Side chain edits in a minibinder against CheW

The starting design was an 88-residue minibinder that lay with its first and third helices against the chemotaxis protein CheW from Gammaproteobacteria, on a surface made mostly of strands. All structures and binding effects here were computed rather than measured, so they may be mistaken.

Target sequence: MPVPAPPAMEKRASPADLFEIVIVRAGTALFAIDIQAAVEIRGLEAFGPADRNGRPTLEVRGQPLPVVDLRRMSGQAAFDGGSPAMLLINAGTATLALAVDEVLEIETPDASARVPERAAGRSFGFCSRHIQLDPARSAALIEPVALLGALAAPE

Starting binder: MSNDEVRRRLNKRFKELLEILQKPRISEADVRKLEEVKRDLEILEAEIDRQLANMGKASPEQQEFNVEFRLMLDLSKNLLENLIERAQ

Computed backbone of the complex, before any changes:
């Protein structure tokens, strides 16, 4: 009897199915982004004018994109006026320009890496879990919609 | 060409592009590497296009591979174009 799961469920019927992530570094922190959210990689970029909320922007093909400083988001000293690399990501209703120190690689972690224990004291509200890359390194998996929500101004 | 081999070649080329991205200057040897990568991406794209043209009954696993491959290929092509422009 065939499994009646929807097509998207069949594409990811088990945790061992392909799960490609882009790994980036912001200072001492590593982050992972699902490749399905990755739009574009850029090198050295200066930040453009701030928007009405004071957020730096990056102009891409005539559209100002919000810059998300991942050093700042991870509690580190912010980038100063630009970053050595940018990863543009699709966060549902908006595209975000993630300012990072380096885009490191794309990985296909095995099933045990995809379901890692949460790292105590290193959880970010815009991340869902950690991915163990090797015995010494883990990356926090960014949830793009949650990251977009975290940029909303607090009351 | 198998899906595993296609993925491995694309990953290798993507890493080569990332290595060049990190350099402060793009050398003549780097430009030759960019042209080599460009040709290889075209070969890989043609391979996937051929597989898609034959996909009357492709499995969900093959469809997922093709979607993820195309995403990585497009990301690699955009990075390649940016590096070629920087080299000029």
């Amino acid at each position: 009897m065939p499994v009646p799961a929807p097509p998207a469920m069949e594409k990811r019927a088990s945790p061992a199915d392909l799960f490609e992530i882009v790994i980036v570094r912001a200072g001492t922190a590593l982050f992972a982004i699902d490749i399905q959210a990755a739009v574009e990689i850029r090198g050295l970029e200066a930040f453009g004018p701030a928007d009405r909320n004071g957020r730096p922007t990056l102009e891409v093909r005539g559209q100002p994109l919000p810059v998300v400083d991942l050093r700042r988001m991870s509690g580190q000293a912010a980038f100063d006026g630009g970053s050595p690399a940018m990863l543009l990501i699709n966060a549902g209703t908006a595209t975000l320009a993630l300012a990072v120190d380096e885009v490191l690689e794309i990985e296909t972690p095995d099933a045990s890496a995809r379901v890692p224990e949460r790292a105590a004291g290193r959880s970010f509200g815009f991340c869902s879990r950690h991915i163990q890359l090797d015995p010494a390194r883990s990356a926090a998996l960014i949830e793009p919609v949650a990251l977009l929500g975290a940029l909303a101004a607090p009351e | 060409m198998s899906n595993d081999e296609v993925r491995r070649r694309l990953n290798k080329r993507f890493k080569e592009l990332l290595e060049i991205l990190q350099k402060p200057r793009i050398s003549e040897a780097d430009v030759r590497k960019l042209e080599e990568v460009k040709r290889d991406l075209e070969i890989l794209e043609a391979e996937i296009d051929r597989q898609l043209a034959n996909m009357g009954k492709a499995s969900p696993e093959q469809q997922e591979f093709n979607v993820e491959f195309r995403l990585m290929l497009d990301l690699s092509k955009n990075l390649l174009e940016n590096l070629i422009e920087r080299a000029q």

On the binder's helix 1, F14 rested on target I41 and I106, L18 on target V103 and L21 on target G43. R7 formed a salt bridge with target E20, and Q22 hydrogen bonded to target E102. On helix 3, L71 met target Q36, M72 covered target I35 and I106, and L75 lay against target E40 and I41. Binder E68 paired with target R12 but also sat near the like charge of target E20. Each round edited the working design, meaning the best binder up to that point.

Round 1 tried L18→K on helix 1, and computed binding went down sharply. The leucine had sat against target V103, whereas the lysine variant could not be placed on the target with any confidence. A charge in a hydrophobic contact is a likely cause, though there was no reliable structure to confirm it. L18 stayed.

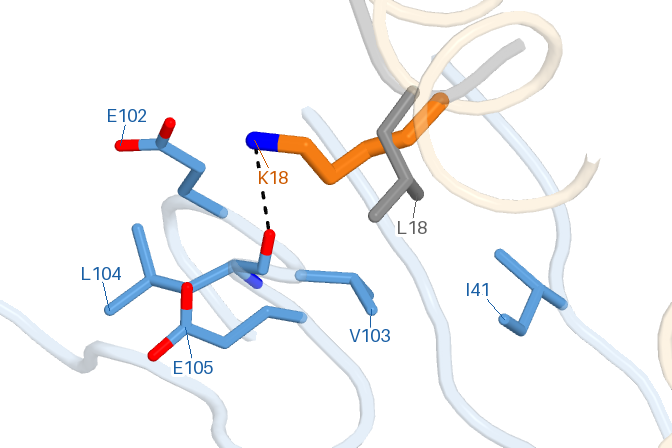
L18→K, with the old side chain in gray, the new one in orange, and target I41 and E102 through E105 in blue. Only one of the repeated predictions is pictured each time, with dashes for its possible hydrogen bonds; the description keeps to bonds found in a majority of the models.

In round 2, N78→K on helix 3 scored above the starting design. The asparagine had no consistent partner, while the longer lysine lay along target E40 and hydrogen bonded to the backbone of target V39. That added reach apparently outweighed both its closeness to the positive target R61 and the loss of the bridge from binder R7 to target E20. K78 entered the working design.

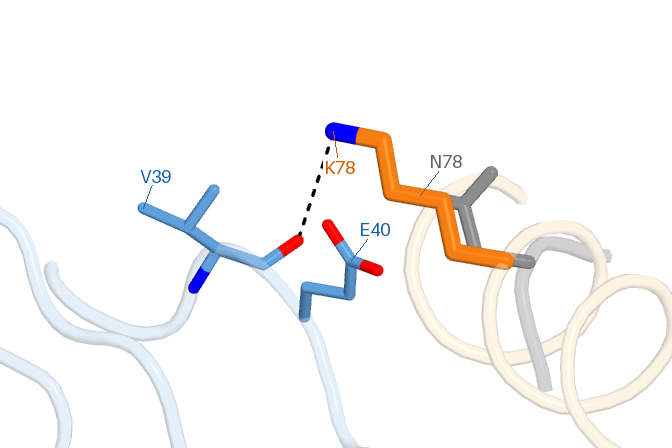
N78→K beside target V39 and E40.

Round 3 combined F14→R and Q63→R, and the pair was far inferior by the score. On helix 1, R14 bridged to target E105 and both touched target I106 and bonded to its backbone, but it lacked the phenylalanine's contact with target I41. R63, on helix 3, made no lasting contact, just like the glutamine. Lost aromatic packing is the likelier cause, although the edits were not separated. Both were dropped.

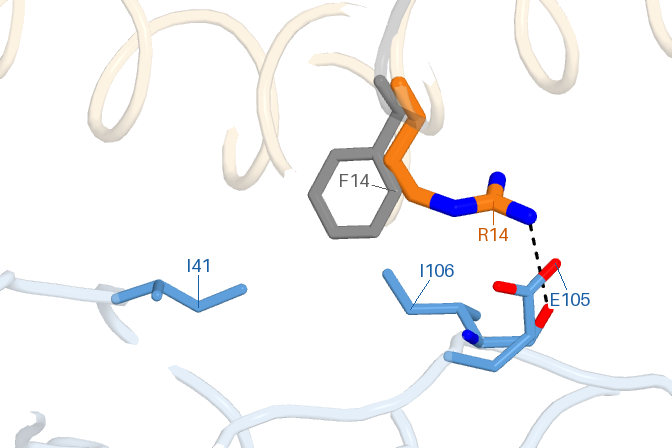
F14→R with target I41, E105 and I106.

With L75→F and K78→V in round 4, the modelled interface deteriorated badly. Binder L75 had covered target A38, E40 and I41, and the phenylalanine extended this to target V22, I35, V39, L87 and I106. V78 still touched target E40, but its side chain could not bond to the backbone of target V39. Crowding by the ring, the lost lysine or both could have been responsible, and neither edit was kept.

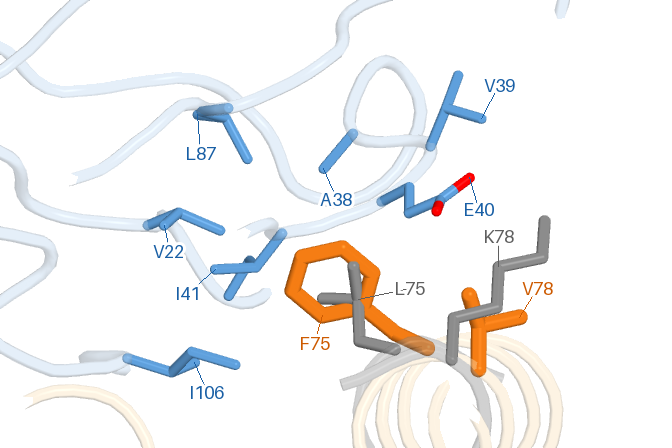
L75→F and K78→V among target V22, A38 through I41, L87 and I106.

Round 5, L71→Q on helix 3, left computed binding about where it was. The glutamine leaned on I35 and Q36 in a target helix, as the leucine had, which suggests that this spot did not need a fully hydrophobic side chain. The working design was unchanged.

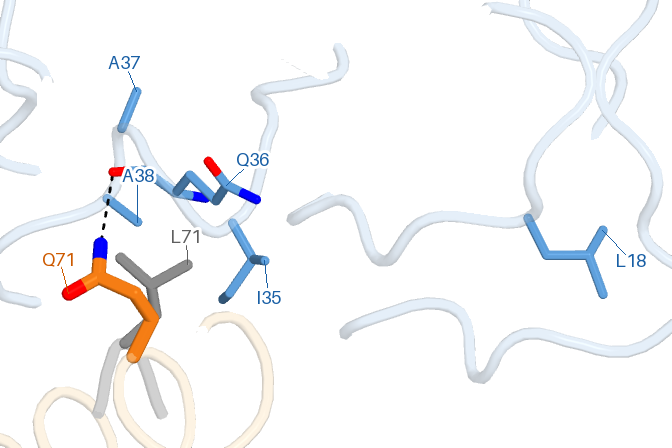
L71→Q near target I35, Q36, A37 and A38.

Round 6 made L75→W, which scored level with the working design. The tryptophan kept the leucine's partners and added target I35 and V39, and the binder shifted. Binder L18 and L21 came onto target I41 while F14 left it, and K78 lost its bond to target V39. The gains and losses seemed to cancel, so L75 stayed. Since an even larger ring fitted here, size alone is a poor explanation for round 4.

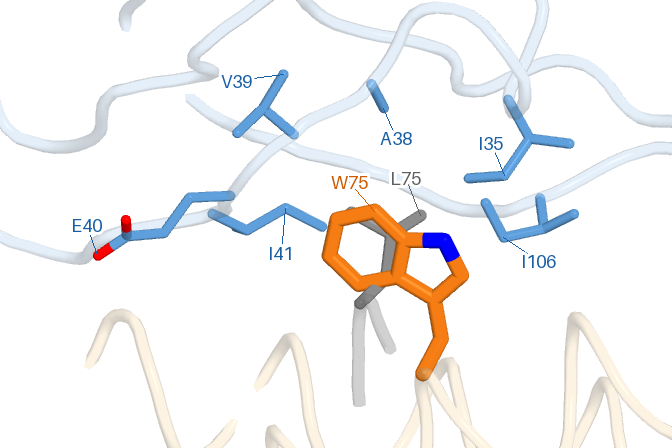
L75→W with target I35, A38 through I41 and I106.

Round 7 paired K78→R with R86→P and made no real difference to predicted binding. R78 traded the lysine's backbone bond for a salt bridge with target E40 and remained near target R61. Binder R86, at the end of helix 3, had only grazed target G43 and L44, and the proline had no regular contact. The binder moved on the target here too. Arginine may be a fair substitute for lysine, and proline tends to disrupt less near a chain end, but neither edit was carried forward.

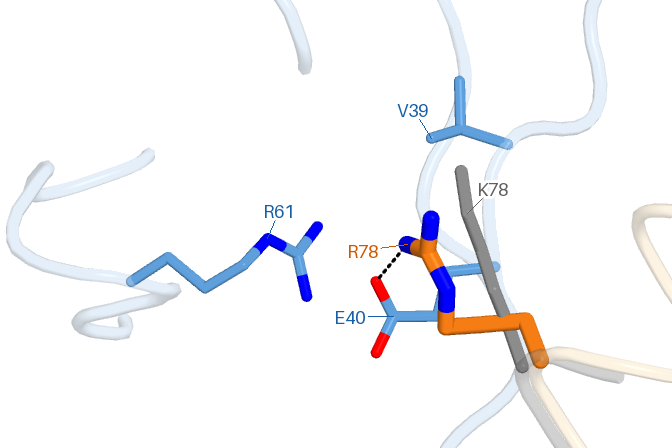
K78→R alongside target V39, E40 and R61.

In round 8, L79→E on helix 3 was predicted to weaken binding greatly. The leucine had rested on target I41, and with glutamate no dependable binding arrangement emerged. Presumably a carboxylate pays too much to shed its water against an isoleucine. The edit was discarded.

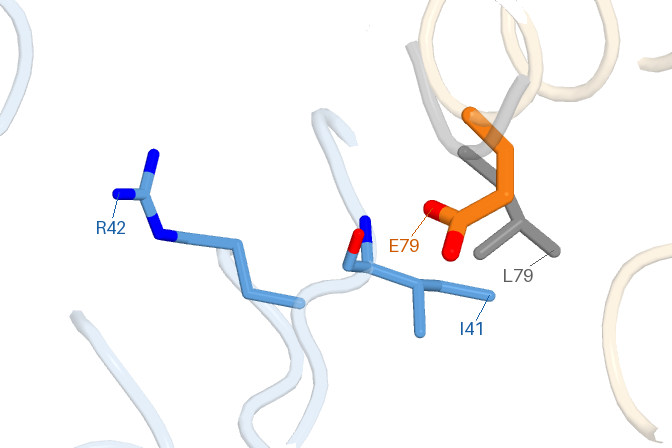
L79→E next to target I41 and R42.

Round 9 brought L21→N on helix 1, and the modelled interface improved. Where the leucine had simply touched G43 in a target loop, the asparagine hydrogen bonded to its backbone. Glycine offers no side chain to pack against, so a compact polar partner plausibly suited it better. N21 joined K78 in the working design.

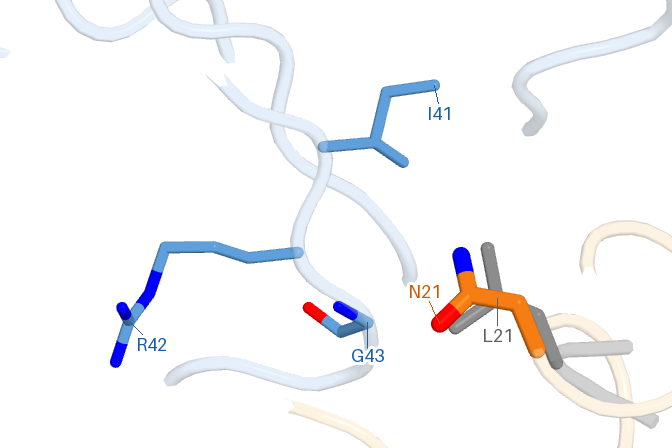
L21→N with target I41, R42 and G43.

Round 10 tried E64→Y with K78→M, and computed binding went down. On helix 3, E64 had no settled contact, whereas the tyrosine lay against the target's R12, S14 and L18 and bonded to the backbone of the target's L18 and F19. M78 stayed on target E40 but gave up the charge and the bond to target V39. As in round 4, this fits a preference for a positive side chain at binder position 78, though a second edit clouded both comparisons. Neither edit was retained.

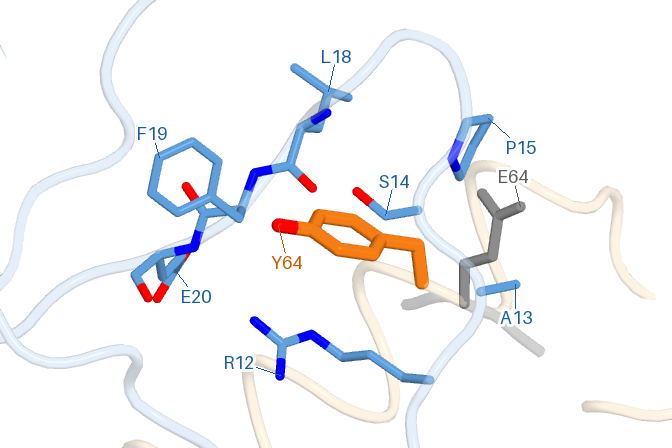
E64→Y with target R12 through P15 and L18 through E20.

Q22→R on helix 1, in round 11, was neither superior nor inferior by the score. The glutamine had been resting against target E102. The arginine made a salt bridge there and bonded to the backbone of target V103 and L104. The contacts do not explain why this brought no gain, and Q22 stayed.

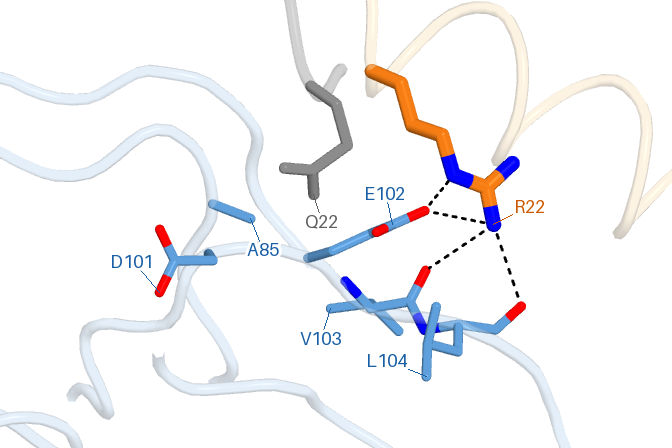
Q22→R near target A85 and D101 through L104.

Round 12 combined N11→K and L71→A, which together were predicted to strengthen binding. On helix 1, N11 had lacked a stable partner, but the lysine bridged to target E20, lay across target I106 and hydrogen bonded to target T108. A71 still touched target I35 and Q36 despite its size. Binder R7 regained its bridge to target E20, and binder E68 bonded to that residue's backbone while coming near the like charge of target D34. The lysine's hydrocarbon stem and charged tip look well matched to this patch, but the gain can be assigned only to the pair. Both edits entered the working design.

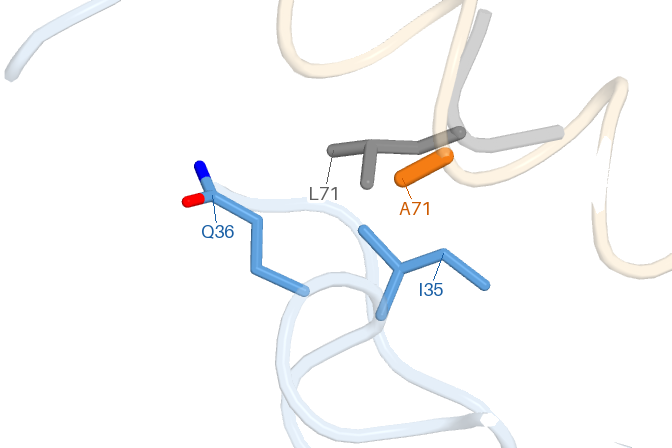
L71→A beside target I35 and Q36.

In round 13, N21→H scored below the working design. By then the asparagine was only brushing target I41, R42 and G43. The histidine pressed against target I41 and G43 and bonded to the backbone of target R42, so the contacts alone do not account for the drop. With both leucine and histidine behind asparagine, small size may have mattered more than any particular hydrogen bond. N21 was kept.

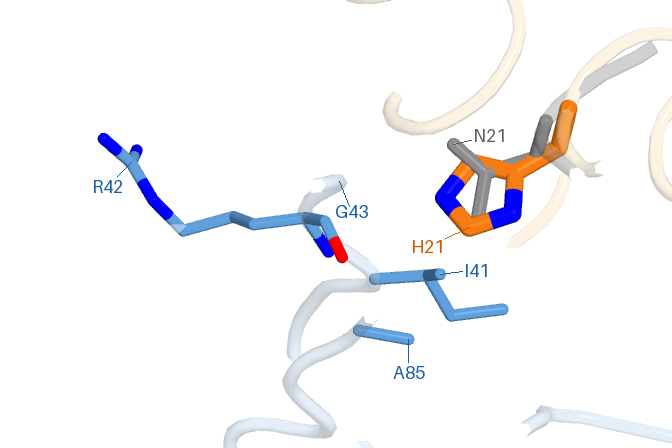
N21→H with target I41, R42, G43 and A85.

Round 14 made M72→D on helix 3, and the modelled interface deteriorated. The methionine had spanned target E20, I35 and I106. The short aspartate lost that packing and put a negative charge beside target E20, which also lost its bridge to binder R7 and its backbone bond to binder E68. Lost hydrophobic cover and repulsion probably both contributed, and M72 stayed.

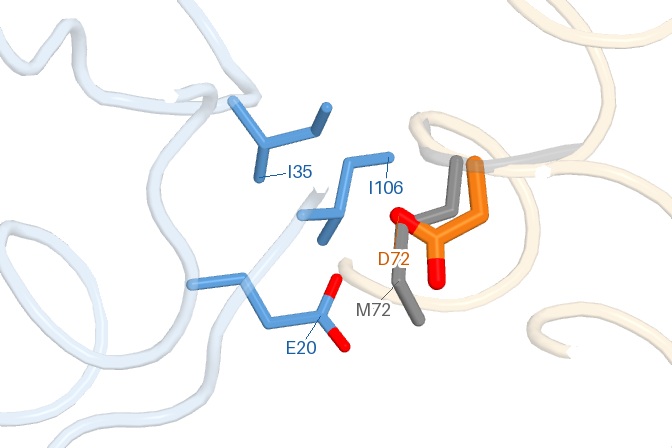
M72→D among target E20, I35 and I106.

With L79→F in round 15, computed binding held about steady. The ring sat on target I41 as the leucine had, while binder F14 picked up target E105 and binder Q22 stopped packing against target E102. Taken with round 8, this suggests that hydrophobic character mattered more here than exact shape. The working design kept L79.

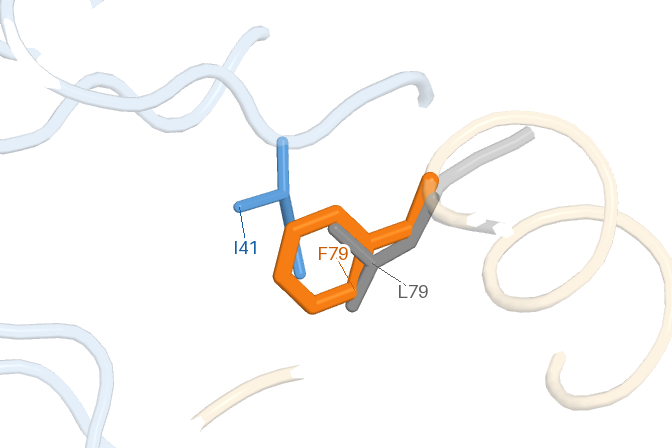
L79→F against target I41.

The best design overall was the one from round 12, carrying N11→K, L21→N, L71→A and N78→K. It scored far above the start, and its interface was predicted with confidence.

Final binder: MSNDEVRRRLKKRFKELLEINQKPRISEADVRKLEEVKRDLEILEAEIDRQLANMGKASPEQQEFNVEFRAMLDLSKKLLENLIERAQ

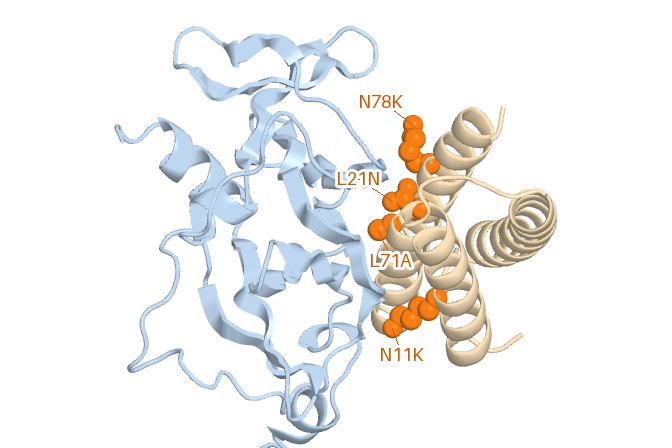
The whole final complex, with the target in pale blue, the binder in pale orange and the side chains that differ from the start as orange spheres.

The predictions favored a hydrophobic center, with binder F14, L18, M72, L75 and L79 covering target I35, I41, V103 and I106. Larger aromatics were tolerated as W75 or F79 but added nothing, and position 71 accepted glutamine or, alongside K11, alanine. Around that center, the best design set positive side chains against the target's acids: binder R7 and K11 at target E20, binder K15 at target E105, and binder K78 at target E40, where arginine may also serve. At binder position 21, facing target G43, a compact polar asparagine was preferred to either larger residue.

The main thing the predictions argued against was charge in the hydrophobic center, since every variant with a charged residue at binder position 14, 18, 72 or 79 fell behind. They also cautioned against a nonpolar replacement for K78, although that evidence came only from paired edits. Extra contacts were no guarantee of a gain, and the favored binder kept its center nonpolar and its charges and hydrogen bonds around the edge.